# Mutating a minibinder against UPF0102 protein C807_01119

The starting design is a helical minibinder of 88 residues, set against UPF0102 protein C807_01119 from Bacillota. Every structure and outcome here comes from computer prediction, and none from laboratory measurement.

Target sequence: MNKRALGKKYEEKACQYLESQGMKIVEKNFRCRQGEIDLIGFHGEYLAFVEVKYRAENAGHAAEAVTETKQRKICRTADYYRYRHGIGENRAIRYDVVAIQGEEEKPHIVWYQNAFAHIFR

Starting binder: MERIVKYAMRNAGEPVDPKKVKKIVKIYKEMEKILKKGLGDLEKTTKKLIKFLKKKGVSKKLAHHLLMQLYQQKGPKPWLVNKVFAQQ

Folding the sequences together gives this model.
Amino acid sequence: MNKRALGKKYEEKACQYLESQGMKIVEKNFRCRQGEIDLIGFHGEYLAFVEVKYRAENAGHAAEAVTETKQRKICRTADYYRYRHGIGENRAIRYDVVAIQGEEEKPHIVWYQNAFAHIFR
Amino acid sequence: MERIVKYAMRNAGEPVDPKKVKKIVKIYKEMEKILKKGLGDLEKTTKKLIKFLKKKGVSKKLAHHLLMQLYQQKGPKPWLVNKVFAQQ
């Protein structure tokens, strides 16, 4: 399985996991000039912007695996998503990471809620 | 700085009114000073900041969001805030 097909498979697993945990997914693979966001959904009071990461082993913290550059792109893309959908500043928002770890057949999924905060320019 | 404070207050589910915002901005400026002095031991400094915010009457939820923003803006790793809060 090539890297793109494997990545899509893990994004589908993350989506299914998040839905089972009560997130209402409203967008998959949202893209704009500013960047991309793997999954967007409502969880409780939050509109959550989710990055999915695959890790073959338990090395380091998955939230640290999302670079500051990637975090900035995610925040800019989230700003555009909110603008496009008329979602104002009163909506609580959250940036999450879903880490999929271990062997492909028995992946361990960890959901890091509030993994980083909004980056203001 | 006011934008950052308002964001944290909204995420904590607290009313955003000018008097509260002004108070929290002053507290946030003090948080910046504490962080700058404590860069040598971030886990200890995060615990110190949590105690400081509690003493100022800041709710646990708002304190969490303020610290996440502080570390995102000025600190090394915002996730460290989550780790320390889980220990509390």
């Amino acid at each position: 399985m090539n890297k793109r097909a494997l990545g899509k498979k893990y994004e589908e697993k993350a989506c299914q996991y998040l839905e089972s945990q009560g997130m209402k997914i409203v967008e998959k693979n949202f893209r704009c000039r500013q960047g991309e966001i793997d999954l967007i959904g409502f969880h409780g009071e939050y509109l959550a912007f989710v990055e999915v990461k695959y890790r073959a082993e338990n090395a380091g913290h998955a939230a640290e695996a999302v670079t500051e550059t990637k975090q900035r792109k995610i925040c800019r893309t989230a700003d555009y998503y909110r603008y496009r959908h008329g979602i104002g500043e009163n909506r609580a928002i959250r940036y999450d990471v879903v880490a999929i770890q271990g062997e492909e057949e028995k992946p361990h999924i960890v959901w890091y809620q509030n993994a980083f905060a909004h980056i203001f320019r | 700085m006011e934008r950052i404070v308002k964001y944290a207050m909204r995420n904590a589910g607290e009313p955003v009114d000018p008097k509260k915002v002004k108070k929290i901005v002053k507290i946030y400026k003090e948080m910046e000073k504490i962080l700058k002095k404590g860069l040598g031991d971030l886990e200890k400094t995060t615990k110190k900041l949590i105690k400081f915010l509690k003493k100022k009457g800041v709710s646990k939820k708002l304190a969490h969001h303020l610290l996440m923003q502080l570390y995102q803006q000025k600190g090394p790793k915002p996730w460290l805030v989550n780790k320390v809060f889980a220990q509390q």

On binder helix 1, R3, I4 and Y7 gather around target F120, R10 forms a salt bridge with target E89, and N11 lies against target Y46 and A92. Helix 4 follows the target's C-terminal loop, N114 to F120, through M68, Q69 and Q72. Helix 5 adds W79 and N82.

All mutations are in the binder. Each design is built from and compared with the parent sequence, the best so far, and its mutations carry forward only if it improves on that parent.

## Design 1: R3Q, N11Y, P78D

Is the interaction with the target likely to be reinforced by R3Q, N11Y and P78D?

Result: No, it is likely to be severely undermined.

The model finds no reliable placement for this binder. In the parent, R3 rests on target F120, N11 hydrogen-bonds with target Y46 and the I93 backbone, and P78 has no stable partner. A tyrosine may be too bulky for the site of N11, though any of these mutations could be responsible.

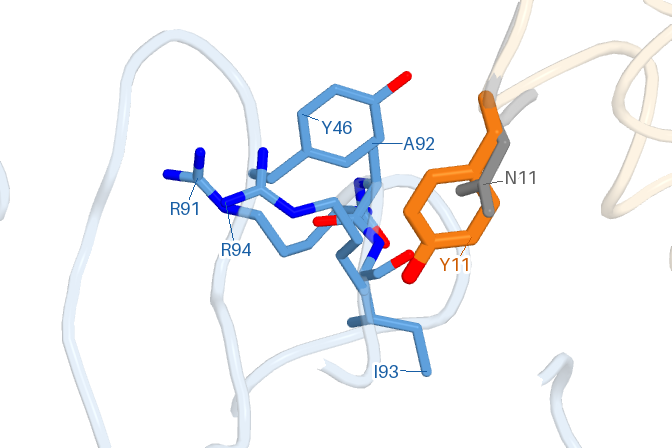
N11Y is overlaid on the parent's pose near target Y46, A92 and I93, with the old side chain gray, the new one orange and target residues blue. The close-ups each come from a single predicted structure, whose polar contacts are dashed; a bond that most other predictions lack is treated as absent in the text.

## Design 2: M68L, N82D

What is the expected binding outcome of M68L with N82D?

Result: Probably greatly diminished binding.

M68 on helix 4 lies across target N114 and F116, whereas the shorter, branched leucine reaches only N114. D82 still hydrogen-bonds with target N114, but N82's bond to that backbone is gone. Lost reach or the added negative charge could explain the decline.

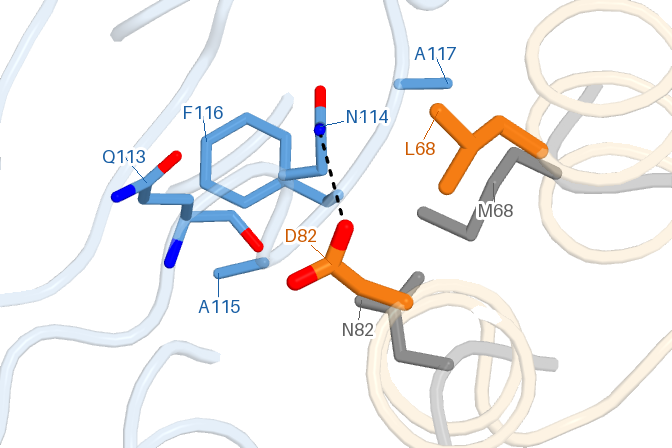
M68L and N82D are shown beside target residues Q113 to A117.

## Design 3: Q72L

Does the Q72L variant retain less predicted affinity for the target than the parent sequence?

Result: Yes, it retains far less.

Q72 on helix 4 hydrogen-bonds with target Q71 and the A117 backbone while nestling against A117 and I119. Leucine is similar in size but cannot make those bonds, which plausibly explains why no dependable binding arrangement emerges.

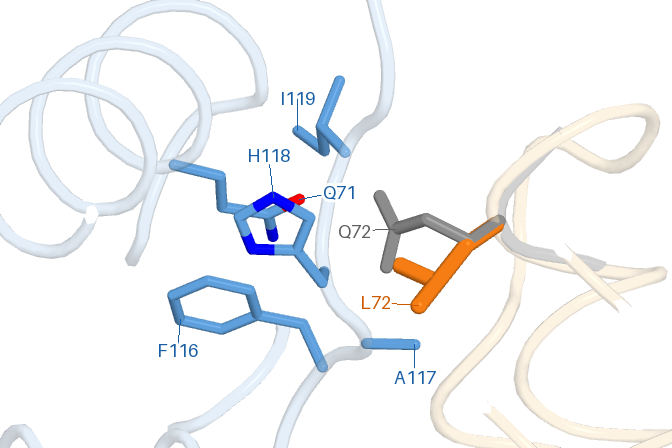
Q72L is superimposed on the parent's pose near target Q71, A117 and I119.

## Design 4: M68L, Q73I

Are M68L and Q73I likely to reinforce the interaction?

Result: No, they are likely to undermine it badly.

The binder's position becomes uncertain. Leucine again replaces the methionine that covers target F116, and isoleucine replaces a glutamine that only grazes target H118 and F120. Both designs containing M68L fare poorly, which casts suspicion on it without isolating it.

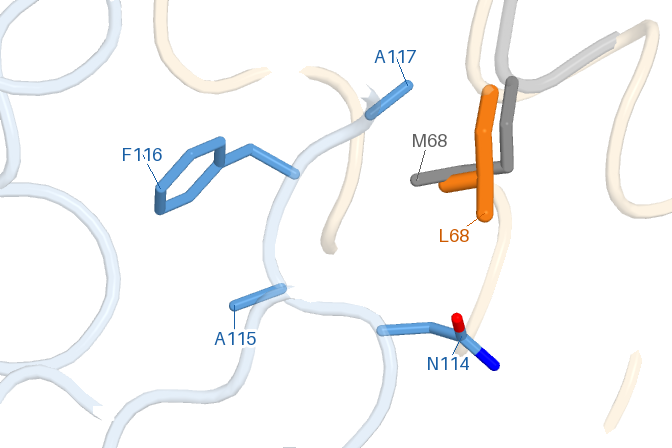
M68L is shown with target N114, A115, F116 and A117.

## Design 5: Q72V

What is the expected binding outcome of Q72V?

Result: Probably much weaker binding.

Valine keeps contact with target A117 and I119 but gives up glutamine's hydrogen bonds, and binder Q69 also loses its packing against A117. Together with Q72L, this suggests that nonpolar contact alone is insufficient at position 72.

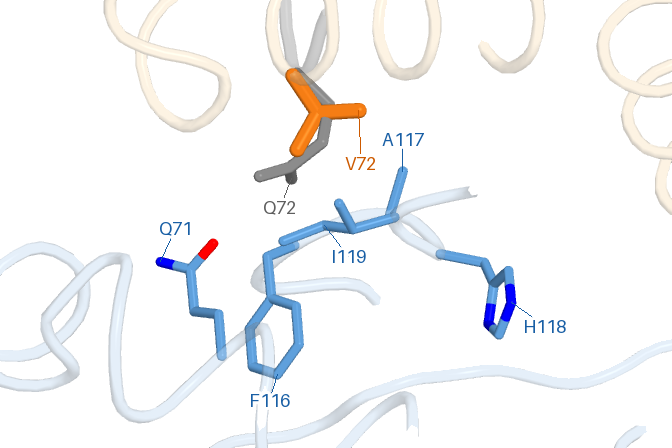
Q72V is shown among target Q71, A117 and I119.

## Design 6: M31L, T46I, H64Y

Does the variant with M31L, T46I and H64Y retain less predicted affinity than the parent sequence?

Result: No, it holds more.

H64 on helix 4 only brushes target N114, while the longer tyrosine lies against it and forms a hydrogen bond. Binder positions 31 and 46, on helices 2 and 3, make no lasting target contact. The gain comes despite losing binder K61's salt bridge with target E45 and binder H65's bond to target Y46. Tyrosine is the most visible explanation, but the other mutations might help the fold. All three carry forward.

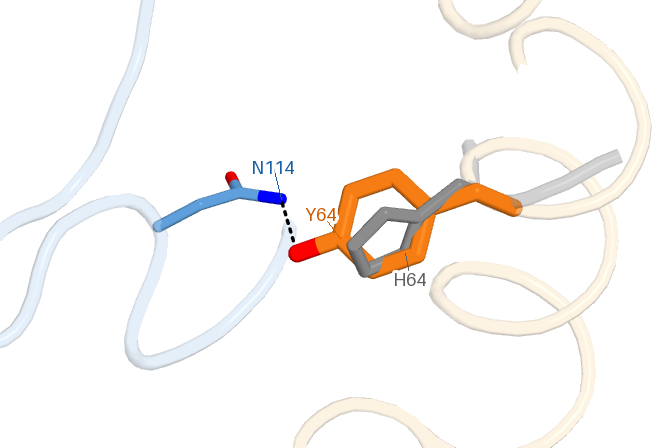
H64Y is shown next to target N114.

## Design 7: Y7I

Is Y7I likely to reinforce the interaction?

Result: No, it is likely to undermine it.

Isoleucine touches the same target residues as Y7, namely I93, H118 and F120, but loses a hydrogen bond to the H118 backbone. That loss may contribute, as may isoleucine's branching close to the backbone, which can fit awkwardly in a helix.

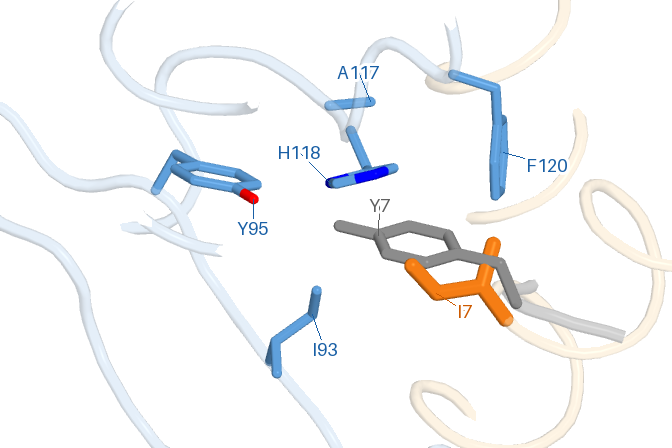
Y7I is shown with target I93, H118 and F120.

## Design 8: G75V

What is the expected binding outcome of G75V?

Result: Probably improved binding.

Neither glycine nor valine holds a contact with the target from this spot at the end of helix 4, but neighboring P76 now settles against target E68. Replacing a flexible glycine may steady the turn toward helix 5. G75V joins the parent sequence.

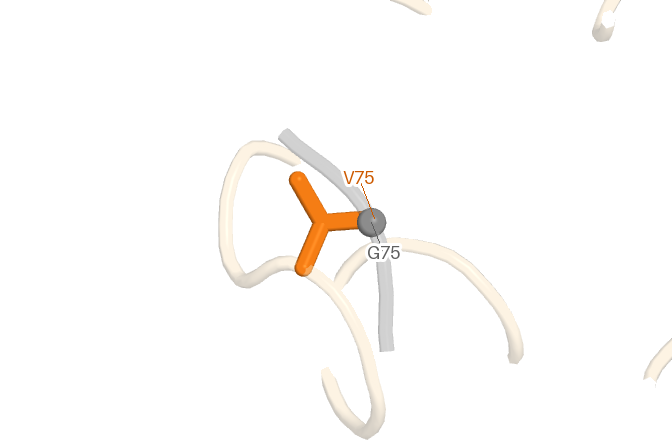
G75V is shown with no target residue close enough to draw.

## Design 9: M9L, K20E

Does the variant with M9L and K20E retain less predicted affinity than the parent sequence?

Result: No, it retains about the same.

These positions on helices 1 and 2 stay clear of the target before and after, which probably explains why even a charge reversal is tolerated. Binder R10 picks up contact with target A92 to no evident benefit. The parent stays unchanged.

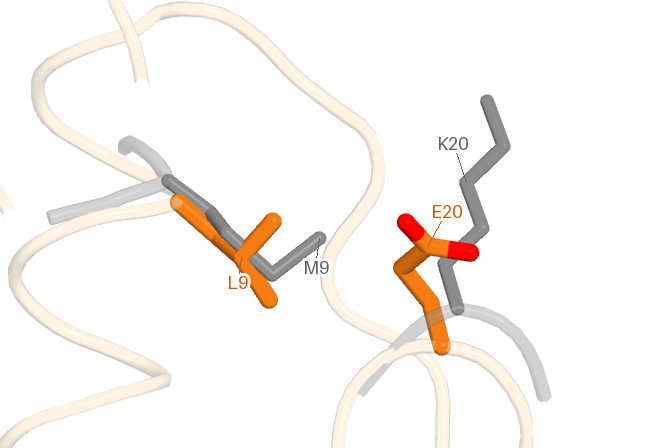
M9L and K20E are shown with no target residue in drawing range.

## Design 10: Q72S, W79F

Is the interaction likely to be reinforced by Q72S and W79F?

Result: No, it is likely undermined.

Serine preserves the hydrogen bond to the target's A117 backbone but no longer reaches Q71 or I119. On helix 5, phenylalanine leans on target E64 as tryptophan does. The retained bond may be why this decline is milder than those with Q72L and Q72V, although the parent differs and W79F is also present.

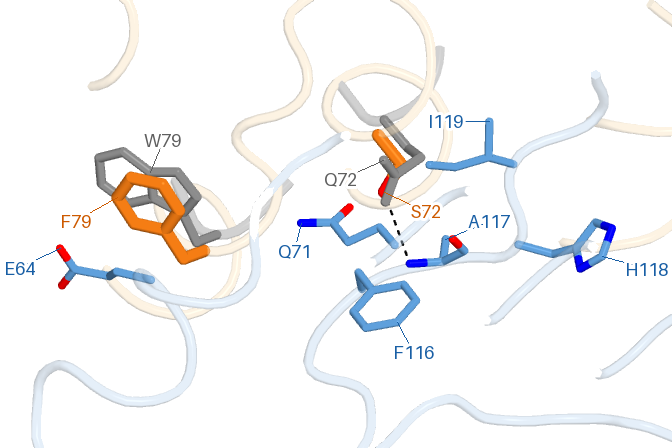
Q72S and W79F are shown with target E64, Q71, A117 and I119.

## Design 11: Y7L, Q69L

What is the expected binding outcome of Y7L with Q69L?

Result: Probably improved binding.

L7 keeps the contacts with target I93, H118 and F120, and L69 on helix 4 now rests on target A117. Both give up hydrogen bonds to the H118 backbone, so those bonds are evidently dispensable in this combination. Binder Q73, meanwhile, gains a bond to the target's F120 backbone. Leucine suits helices and may fit position 7 better than isoleucine, but the credit cannot be divided. Both mutations carry forward.

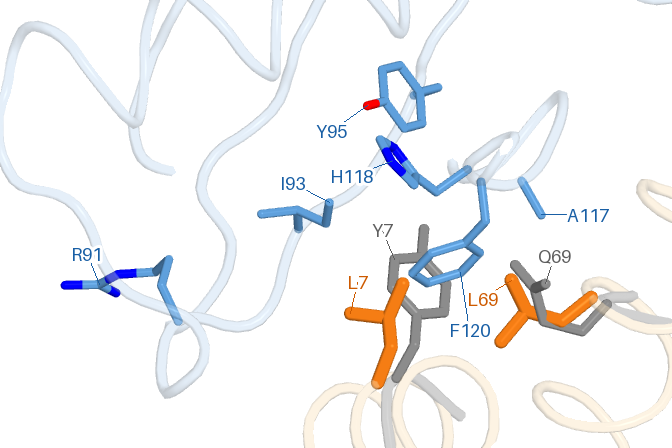
Y7L and Q69L are shown near target I93, A117, H118 and F120.

## Design 12: N11E, K61V, Q73V

Does the variant with N11E, K61V and Q73V retain less predicted affinity than the parent sequence?

Result: Yes, it retains much less.

No convincing complex emerges. Glutamate lacks the side-chain donor with which N11 can bond to the target's I93 backbone, and valine cannot reproduce Q73's bonds to the target's H118 and F120 backbone. K61 only skims target Y46, so its replacement seems the least likely cause.

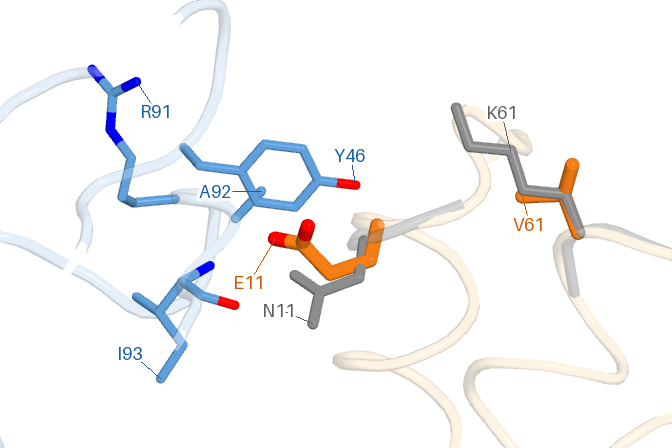
N11E and K61V are overlaid on the parent's pose near target Y46, A92 and I93.

## Design 13: R3K, L7E, K83R

Are R3K, L7E and K83R likely to reinforce the interaction?

Result: No, they are likely to undermine it greatly.

The model cannot place this binder with confidence. L7E puts a charge where leucine meets target I93, H118 and F120, a plausible penalty on a largely nonpolar patch. R3K keeps its charge but could disturb arginine's salt bridge with target E89 and contact with F120. K83 has no regular target partner.

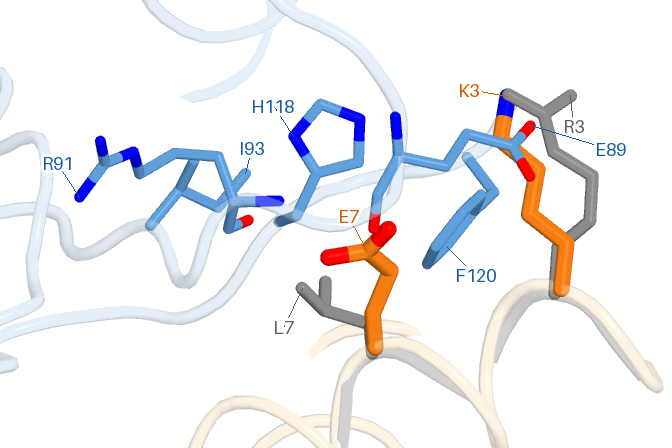
L7E and R3K are superimposed on the parent's pose near target E89, I93, H118 and F120.

## Design 14: Q73M

What is the expected binding outcome of Q73M?

Result: Probably sharply diminished binding.

Methionine lies against target I119 and F120 but forfeits glutamine's hydrogen bonds to the H118 and F120 backbone. As at position 72, nonpolar contact appears to be a poor substitute for an amide that pairs with the target's main chain.

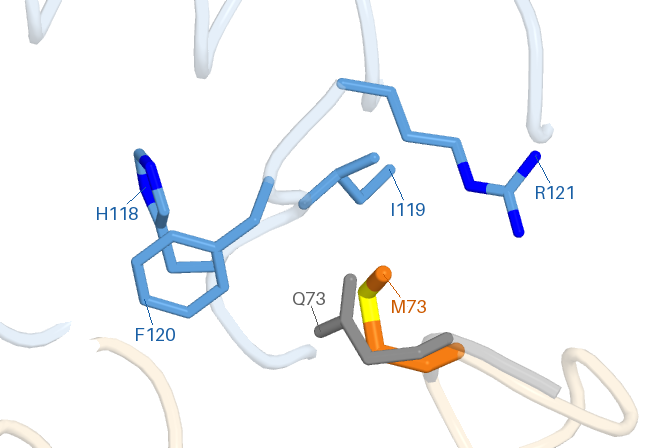
Q73M is shown beside target H118, I119, F120 and R121.

## Design 15: L7I, R10K, P76N

Does the variant with L7I, R10K and P76N retain less predicted affinity than the parent sequence?

Result: Yes, it retains far less.

I7 keeps target H118 and F120 but loses I93. K10 keeps target N90 but loses arginine's contact with E89, including a backbone hydrogen bond. In the binder's loop, N76 adds a hydrogen bond to target E68 but removes proline's rigidity. The weakened contacts along helix 1 may outweigh that new bond.

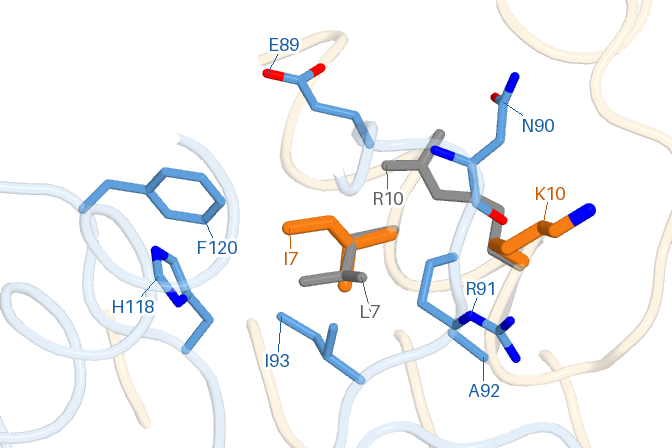
R10K and L7I are shown with target E89, N90, I93, H118 and F120.

## Design 16: N11Q, W79S, N82L

Is the interaction likely to be reinforced by N11Q, W79S and N82L?

Result: No, it is likely to be heavily undermined.

The binding arrangement is again unresolved. Glutamine keeps N11's amide but may overshoot the target's I93 backbone. Serine removes the ring that rests on target E64, and leucine cannot repeat N82's bond to the target's N114 backbone. Any of these could account for the outcome.

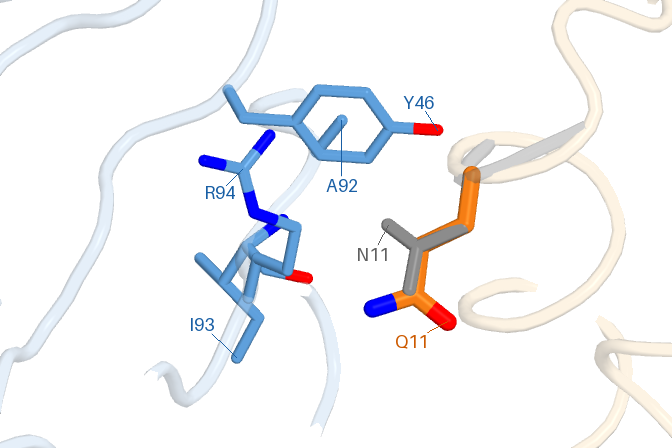
N11Q is overlaid on the parent's pose near target Y46, A92, I93 and R94.

## The resulting binder

Design 11 is the best overall, carrying Y7L, M31L, T46I, H64Y, Q69L and G75V. Its interface is confidently modelled, and it is predicted to bind far better than the starting design.

Final sequence: MERIVKLAMRNAGEPVDPKKVKKIVKIYKELEKILKKGLGDLEKTIKKLIKFLKKKGVSKKLAYHLLMLLYQQKVPKPWLVNKVFAQQ

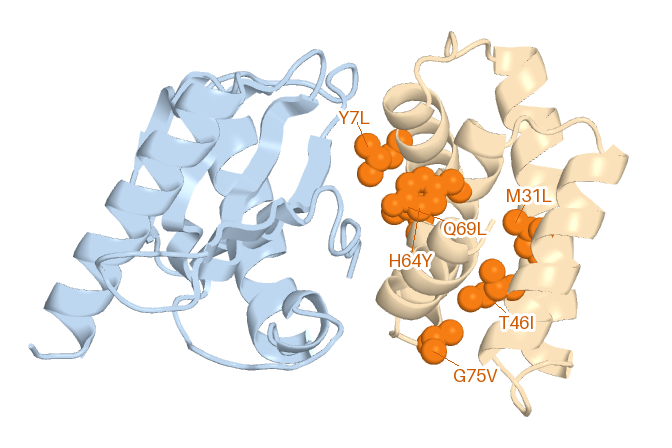
The whole final complex shows the target in pale blue, the binder in pale orange and side chains that differ from the start as orange spheres.

## What this target wants

The predictions most clearly favor glutamine at binder positions 72 and 73, bonding to the target's C-terminal backbone. Nonpolar replacements there fare badly even as single mutations. Valine is favored over glycine at position 75, apparently through an indirect effect.

Other preferences rest mostly on combined mutations. On helix 1, the predictions favor leucine at 7 against target I93 and F120, arginines at 3 and 10 beside target E89, and a compact asparagine at 11. They disfavor isoleucine or glutamate at 7 and larger residues at 11. Along the rest of the interface, they favor binder Y64 and N82 bonding to target N114, M68 reaching target F116, L69 covering target A117, and W79 against target E64. Above all, they argue against trading the backbone hydrogen bonds of binder Q72 and Q73 for hydrophobic contact.